The target was a HEPN domain-containing protein.

Target sequence: MDKIKWCLEVKKGIQVVEPNKNLAEAYLKKAEESLEDMRMVKTRDWKIATAYYTMYFSVYAVLMRLGVKSEIHSCTIEFMKRFLSDYFSERECELLEDAFNARIDTQYYTDREVKDETINKIIESVPDFMVKCKDILLKITERETSEIRNVLKESKE

Starting minibinder sequence: EKKLEILYIKILSEDDDNKVLREFRSMAVDYAESGDFTEKDLRKLADFFEENNEDFKATIDVDEEEGTVTATIEFKGNVSVLVFEIKEN

The two are predicted to dock like this:
């Protein structure tokens, strides 16, 4: 299954938009707010949700810097794996995917529990993941941005 | 067309976490959470999985009286159910 091709074809999927550094900074602020919420909330479900959103908003800041819009989280994770492999390891992409799946499991499954050790591993990793995304924002070049955007535009044709 | 919002997921018959069914469930939930997910979109996602996974089958049932859409998905003897609420725009 070619998920990137699907993501480029569906509404709300991956779209090339104008790069926006101010919006990237706004998403980093959302990530920091979500991290603070994660440290203050009391329930497992809210800890998982805020952990996930901290990492999601951190990655989305990188997307805005690149001029890539993605409103489907599964498409965002696939974009990271395909186009940001120089910055995100396979394990880091799996962390975000695990957090996403943990949120779904706690929020919508009627007959499944997420293990405490899984939740704790995710929570413990979140601050470093956010710092990684901040570092990526400092390292991404205009040349890399153009190359990624051109590949996406060509893939739509 | 009316939007769908995910209500819950029930696993009927899956001893192991089946990756194909897991991916369908995750993509459907994710798409529904985007706020622009309809029965037509659910059918297109189901078609995509059926085309790429030989034994994958999705049955989509609309219950107008309860205001729900139920997707029953199965793959290699494993079965899951996703239930969506039909929302007015």
């Amino acid at each position: 299954m070619d998920k990137i091709k699907w993501c480029l074809e569906v509404k709300k999927g991956i779209q090339v938009v104008e790069p926006n550094k101010n919006l990237a900074e706004a998403y980093l602020k959302k990530a920091e707010e979500s991290l603070e919420d994660m440290r203050m909330v009391k329930t497992r479900d809210w800890k998982i949700a805020t952990a996930y959103y901290t990492m999601y908003f951190s990655v989305y800041a990188v997307l805005m810097r690149l001029g890539v819009k993605s409103e489907i989280h599964s498409c965002t994770i696939e974009f990271m794996k395909r186009f940001l492999s120089d910055y995100f390891s396979e394990r880091e992409c799996e962390l975000l995917e695990d957090a996403f799946n943990a949120r779904i499991d706690t929020q919508y499954y009627t007959d499944r529990e997420v293990k405490d050790e899984t939740i704790n591993k995710i929570i413990e990793s979140v601050p470093d993941f956010m710092v990684k995304c901040k570092d990526i924002l400092l390292k991404i070049t205009e040349r890399e941005t153009s190359e990624i955007r051109n590949v996406l535009k060509e893939s739509k044709e | 067309e009316k939007k769908l919002e995910i209500l819950y997921i029930k696993i009927l018959s899956e001893d192991d976490d089946n990756k194909v069914l897991r991916e369908f469930r995750s993509m459907a939930v994710d798409y529904a959470e985007s706020g622009d997910f309809t029965e037509k979109d659910l059918r297109k996602l189901a078609d995509f999985f059926e085309e790429n996974n030989e034994d994958f089958k999705a049955t989509i049932d609309v219950d107008e009286e309860e205001g729900t859409v139920t997707a029953t998905i199965e793959f290699k003897g494993n079965v899951s159910v996703l239930v969506f609420e039909i929302k007015e725009n």

Every structure and every effect on binding described here came from computation, not experiment.

## Variant 1

The predicted outcome of Leu45 to Phe with Phe48 to Tyr was no real change in binding. Both positions, on the binder's second helix, touched target Trp6 before and after, and position 48 also kept target Met1. Larger side chains apparently added little here. The starting sequence remained the working design.

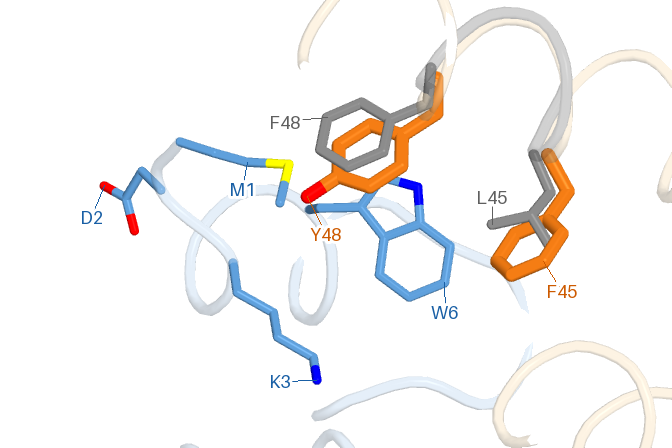
Leu45 to Phe and Phe48 to Tyr near target Met1 and Trp6, with old side chains gray, new ones orange and target residues blue. In every panel, a dashed line is a polar contact in that particular model; the text follows the consensus of the predictions, so the two can differ.

## Variant 2

For the variant with Asp30 to Leu, Tyr31 to Phe and Phe48 to Trp, predicted affinity declined. On the binder's first helix, Asp30 had hydrogen-bonded to target Ser74 and the backbone of His73 and Ser74, which a leucine side chain cannot do. Phe31 lost target Trp6 and Val10, and Trp48 lost target Met1. The missing hydrogen bonds were a plausible cause, though no edit was isolated.

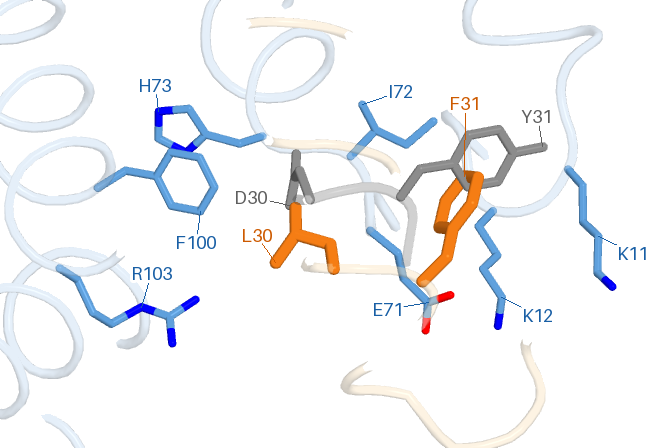
Asp30 to Leu and Tyr31 to Phe near target Lys12, Ile72, His73 and Phe100.

## Variant 3

With Ile6 to Ala and Ile11 to Asp, both on the first strand, binding was predicted to improve. Ala6 still reached target Tyr108. Asp11 stayed against target Tyr109 and added a salt bridge to target Arg112, suggesting that an acid suited this positively charged spot. Both edits entered the working design.

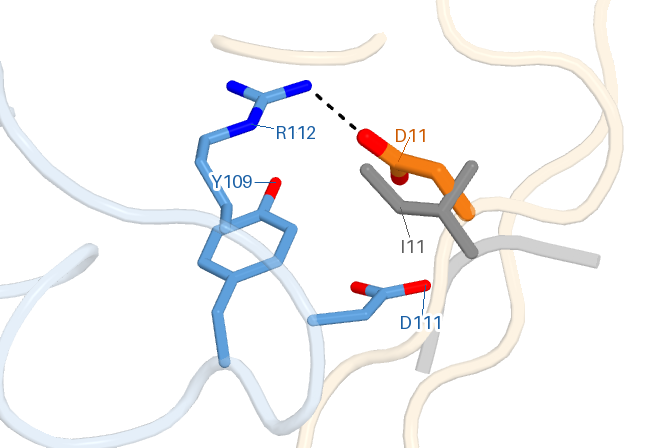
Ile11 to Asp near target Tyr109 and Arg112.

## Variant 4

The variant with Ile9 to Phe, Met27 to His and Asp36 to Tyr was expected to bind less tightly than the working design. Phe9 added contact with target Ile104, and His27 hydrogen-bonded to target Lys3 and Ser74. However, binder loop position 36 lost its salt bridge to target Lys11, as did binder Glu23 to target Lys3. These losses may have outweighed the gains.

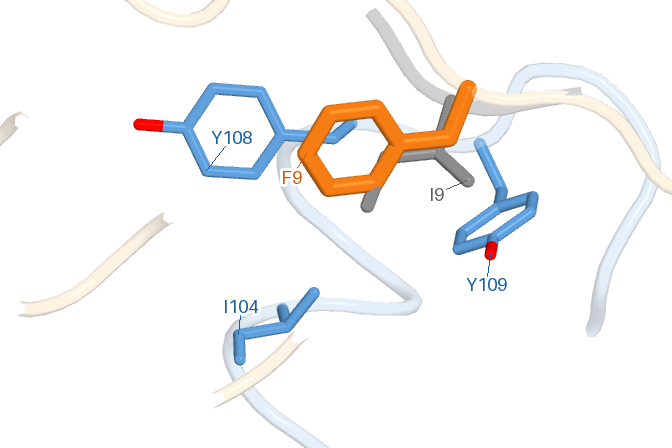
Ile9 to Phe near target Ile104, Tyr108 and Tyr109.

## Variant 5

The computed outcome of Asp16 to Ala, Glu23 to Asp and Ser34 to Thr was a gain in binding. On the first helix, Thr34 kept target Lys12 and, with its extra methyl group, also met target Glu71. The shorter Asp23 retained the salt bridge to target Lys3 and now lay against it. Loop position 16 had no lasting contact either way. Closer packing may have helped, and all three edits were carried forward.

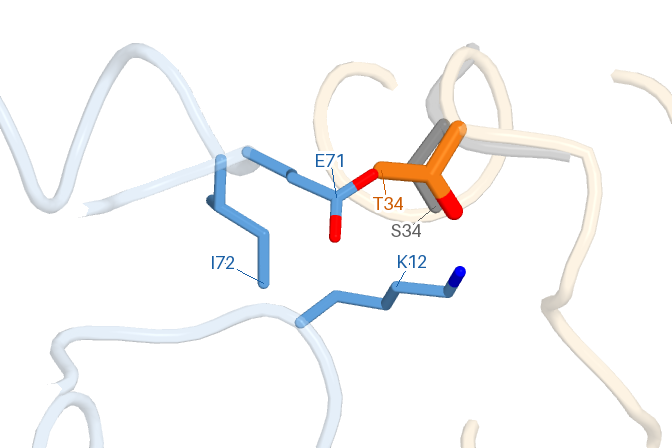
Ser34 to Thr near target Lys12 and Glu71.

## Variant 6

For the Ala6 to Pro and Ser26 to Thr variant, modelled affinity held steady. Pro6 still rested on target Tyr108. Thr26, on the first helix, preserved serine's hydroxyl, its hydrogen bond to target Asn101 and its contact with target Phe100. Neither edit was adopted.

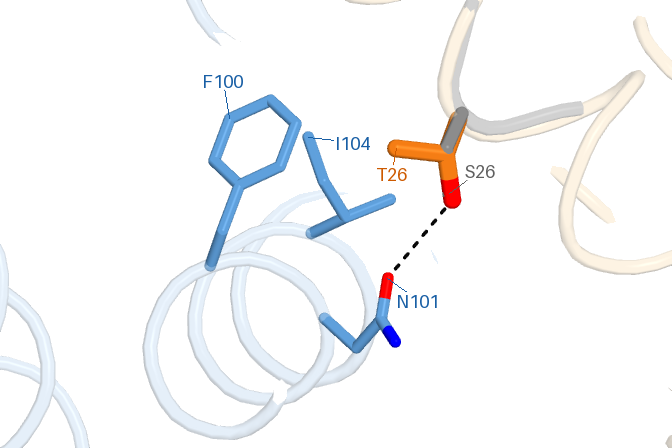
Ser26 to Thr near target Phe100, Asn101 and Ile104.

## Variant 7

With Ile9 to Leu, Val29 to Leu and Phe48 to Leu, binding was predicted to suffer. All three kept their partners, including the backbone hydrogen bond from position 9 to target Tyr108, and Leu29 added target Ile104. Elsewhere, binder Asp17 lost its salt bridge to target Arg112. Contacts at the edited sites did not explain the decline.

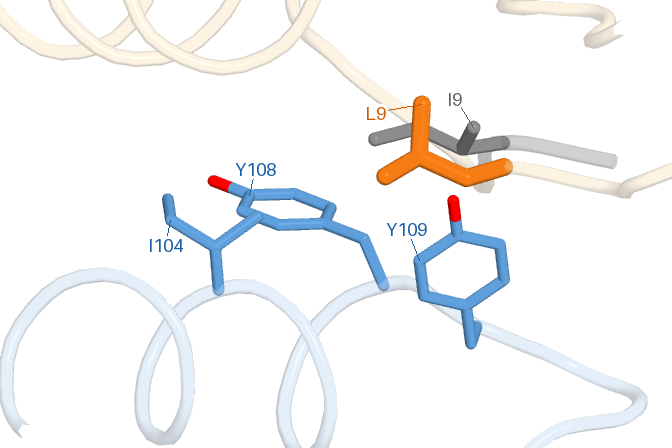
Ile9 to Leu near target Ile104, Tyr108 and Tyr109.

## Variant 8

The Arg22 to His and Phe49 to Leu variant was expected to bind more weakly than the working design. His22, on the first helix, gained a hydrogen bond to target Asn101 and removed a positive charge near target Arg112. Leu49, on the second helix, still touched target Met1. These contacts gave no clear reason for the loss.

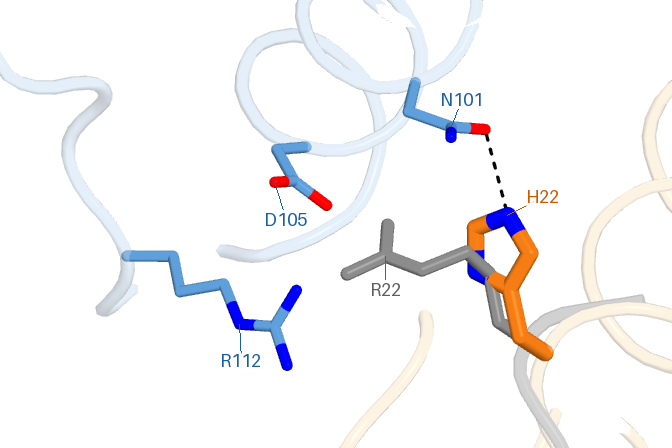
Arg22 to His near target Asn101, Asp105 and Arg112.

## Variant 9

The predicted outcome of Asp11 to Glu, Lys19 to Gln and Val29 to Leu was a loss of binding. Glu11 kept its bonds to target Tyr109 and Arg112, while Gln19 removed a like charge near target Lys3. Leu29 again reached target Ile104, and binder Arg25 no longer lay against target Tyr109. Both variants with Leu29 had fared worse, hinting at limited room on the first helix, though neither tested it alone.

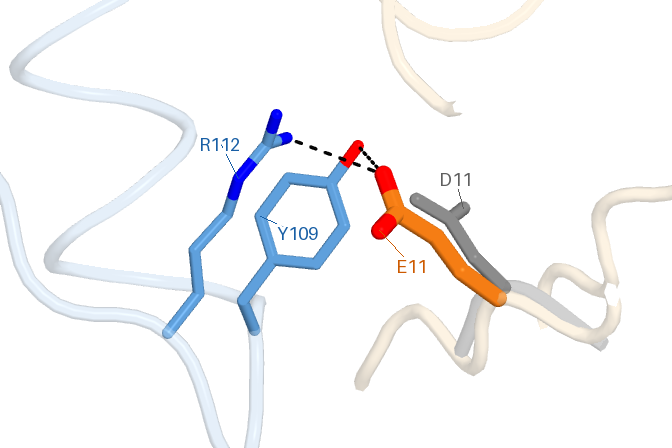
Asp11 to Glu near target Tyr109 and Arg112.

## Variant 10

For the Glu33 to Leu and Asn52 to Ser variant, computed affinity fell sharply. Glu33, on the first helix, had formed a salt bridge with target Arg103 and a hydrogen bond with target Tyr108. Leucine could make neither and only grazed those residues. Since Ser52 kept the contact with target Met1, losing the glutamate was the likelier cause.

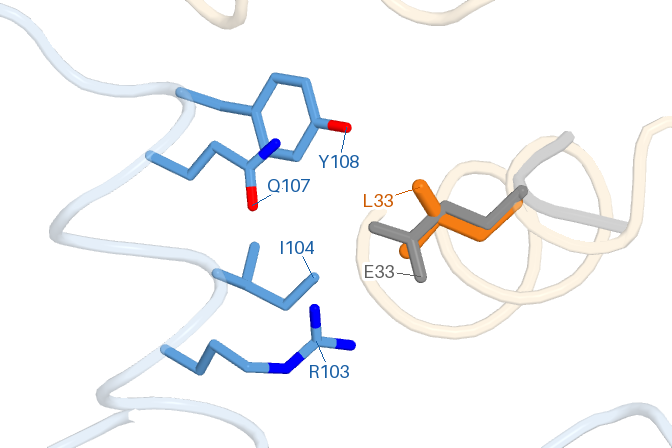
Glu33 to Leu near target Arg103 and Tyr108.

## Variant 11

With Ser26 to Thr and Leu82 to Ala, binding was predicted to strengthen. This time Thr26 gave up target Phe100 and Asn101 to sit against the nonpolar target Ile104. Position 82, on the fourth strand, had no persistent target contact before or after. Thr26 had brought no gain alongside Pro6, so it could not be credited alone. Both edits joined the working design.

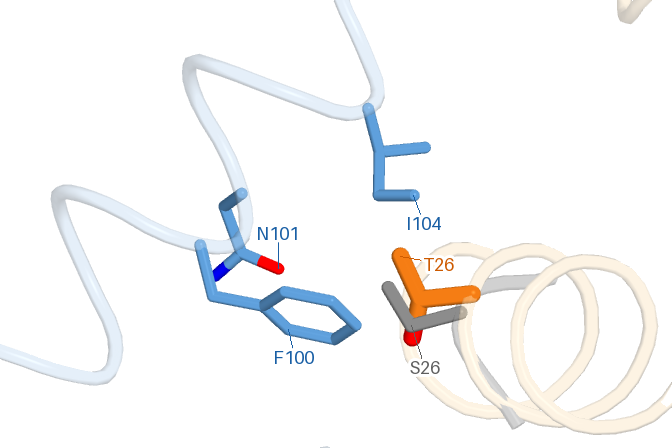
Ser26 to Thr near target Phe100, Asn101 and Ile104.

## Variant 12

The Asp47 to Glu and Lys57 to Arg variant was expected to bind about as well as the working design. These edits, on the second helix and second strand, conserved charge at positions that did not steadily engage the target. They were not kept.

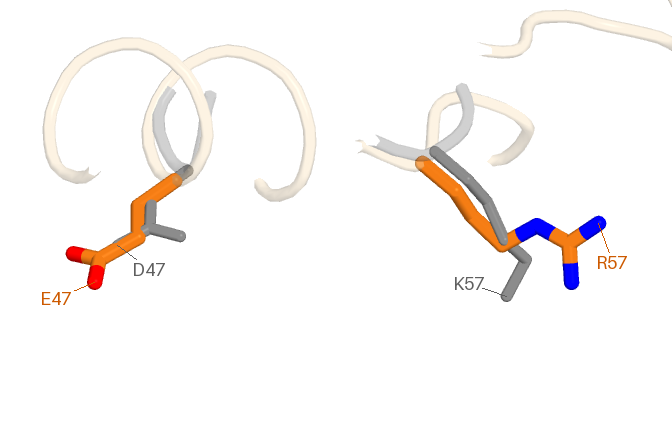
Asp47 to Glu and Lys57 to Arg, with no target residue close enough to draw.

## Variant 13

The modelled outcome of Tyr8 to Phe with Thr34 to Ile was a large loss of binding. Phe8, on the first strand, still met target Thr110, and Ile34 added target Ile72 to its existing partners. Elsewhere, binder Asp23 lost its salt bridge to target Lys3, while binder Lys19 gained one to target Glu97. Each edit removed a hydroxyl, but the contacts did not account for so large a drop.

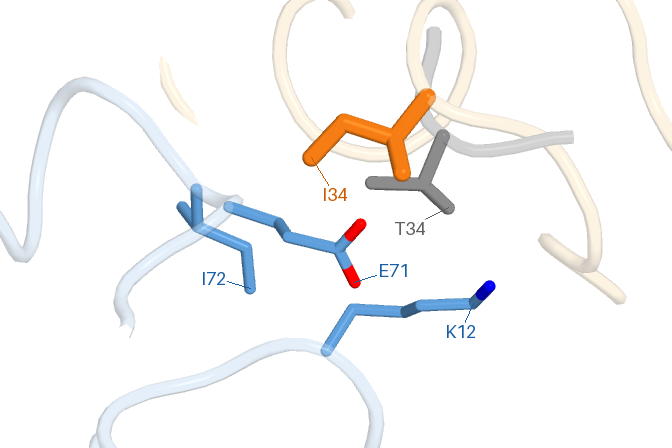
Thr34 to Ile near target Lys12, Glu71 and Ile72.

## Variant 14

For the Glu33 to Asp and Phe48 to Met variant, predicted affinity declined. Asp33 still hydrogen-bonded to target Tyr108 but no longer lay against it or paired with target Arg103. Met48 retained target Met1 and Trp6. Aspartate, one carbon shorter, probably lacked the necessary reach.

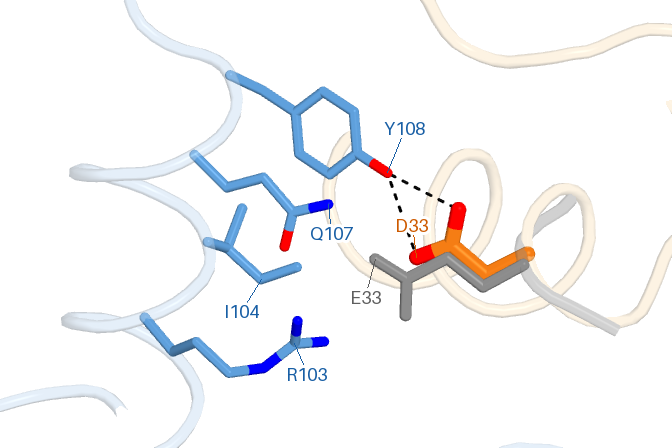
Glu33 to Asp near target Arg103 and Tyr108.

## Variant 15

With Asp23 to Tyr and Phe49 to Leu, binding was predicted to weaken. The uncharged Tyr23 touched target Lys3 but could not replace the salt bridge, and Leu49 lost target Met1. Either could have mattered, and Leu49 had also accompanied the decline in variant 8.

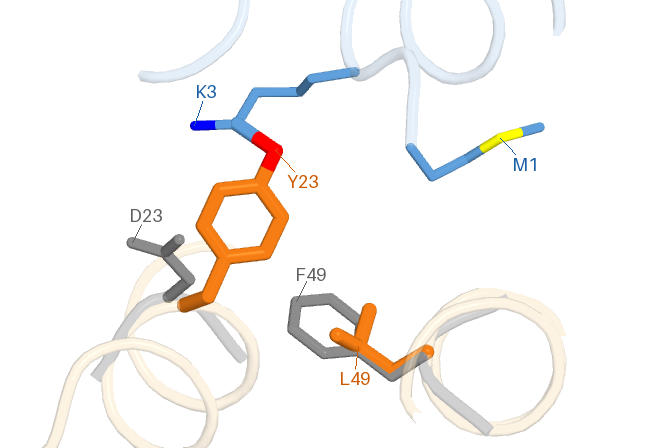
Asp23 to Tyr and Phe49 to Leu near target Met1 and Lys3.

## Variant 16

The Glu33 to Asp and Asn52 to Ile variant was expected to bind less tightly than the working design. Ile52 left target Met1 and only brushed target Asp2. As in variant 14, Asp33 lost the salt bridge to target Arg103, and binder Asp36 lost one to target Lys12. The repetition supported the inference that position 33 needed length as well as charge.

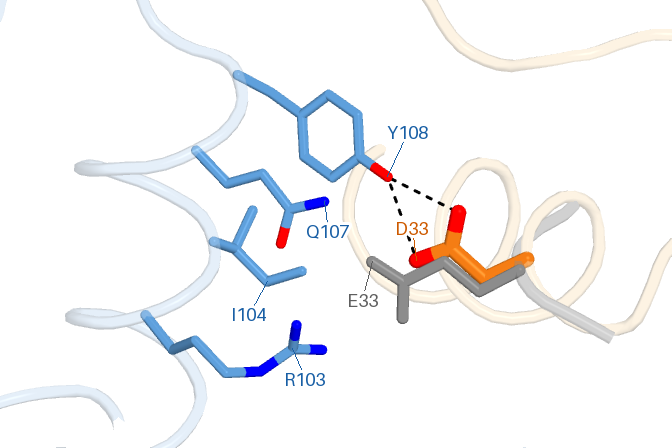
Glu33 to Asp near target Arg103 and Tyr108.

## The final design

Variant 11 was the best overall, with far better predicted binding than the start. It carried Ile6 to Ala, Ile11 to Asp, Asp16 to Ala, Glu23 to Asp, Ser26 to Thr, Ser34 to Thr and Leu82 to Ala.

Final sequence: EKKLEALYIKDLSEDADNKVLRDFRTMAVDYAETGDFTEKDLRKLADFFEENNEDFKATIDVDEEEGTVTATIEFKGNVSVAVFEIKEN

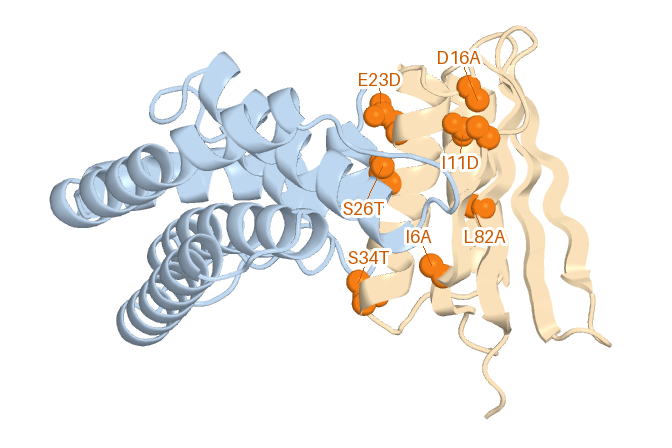
The final complex, with the target pale blue, the binder pale orange and side chains that differ from the start as orange spheres.

## What the predictions favored

The predictions favored binder acids facing the target's basic residues, most clearly Glu33 opposite target Arg103. Likewise, binder Asp11 and Asp17 paired with target Arg112, Asp23 with target Lys3, and Asp36 and Asp41 with target Lys11. Binder Asp30 supplied hydrogen bonds to target His73 and Ser74.

Nonpolar contacts completed the interface. Binder Ala6, Ile9 and Val29 gathered around target Tyr108, with Ile9 also pairing with its backbone. Binder Met27, Tyr31, Leu45 and Phe48 surrounded target Trp6, and Phe49 met target Met1. Threonine suited binder positions 26 and 34 in the combinations kept.

The predictions argued against shortening or neutralizing Glu33 and against replacing interface acids with nonpolar or aromatic side chains. More tentatively, since edits came in groups, they disfavored leucine at binder position 29 or 49 and the pairing of Phe8 with Ile34. Extra bulk generally did not make up for a lost polar contact.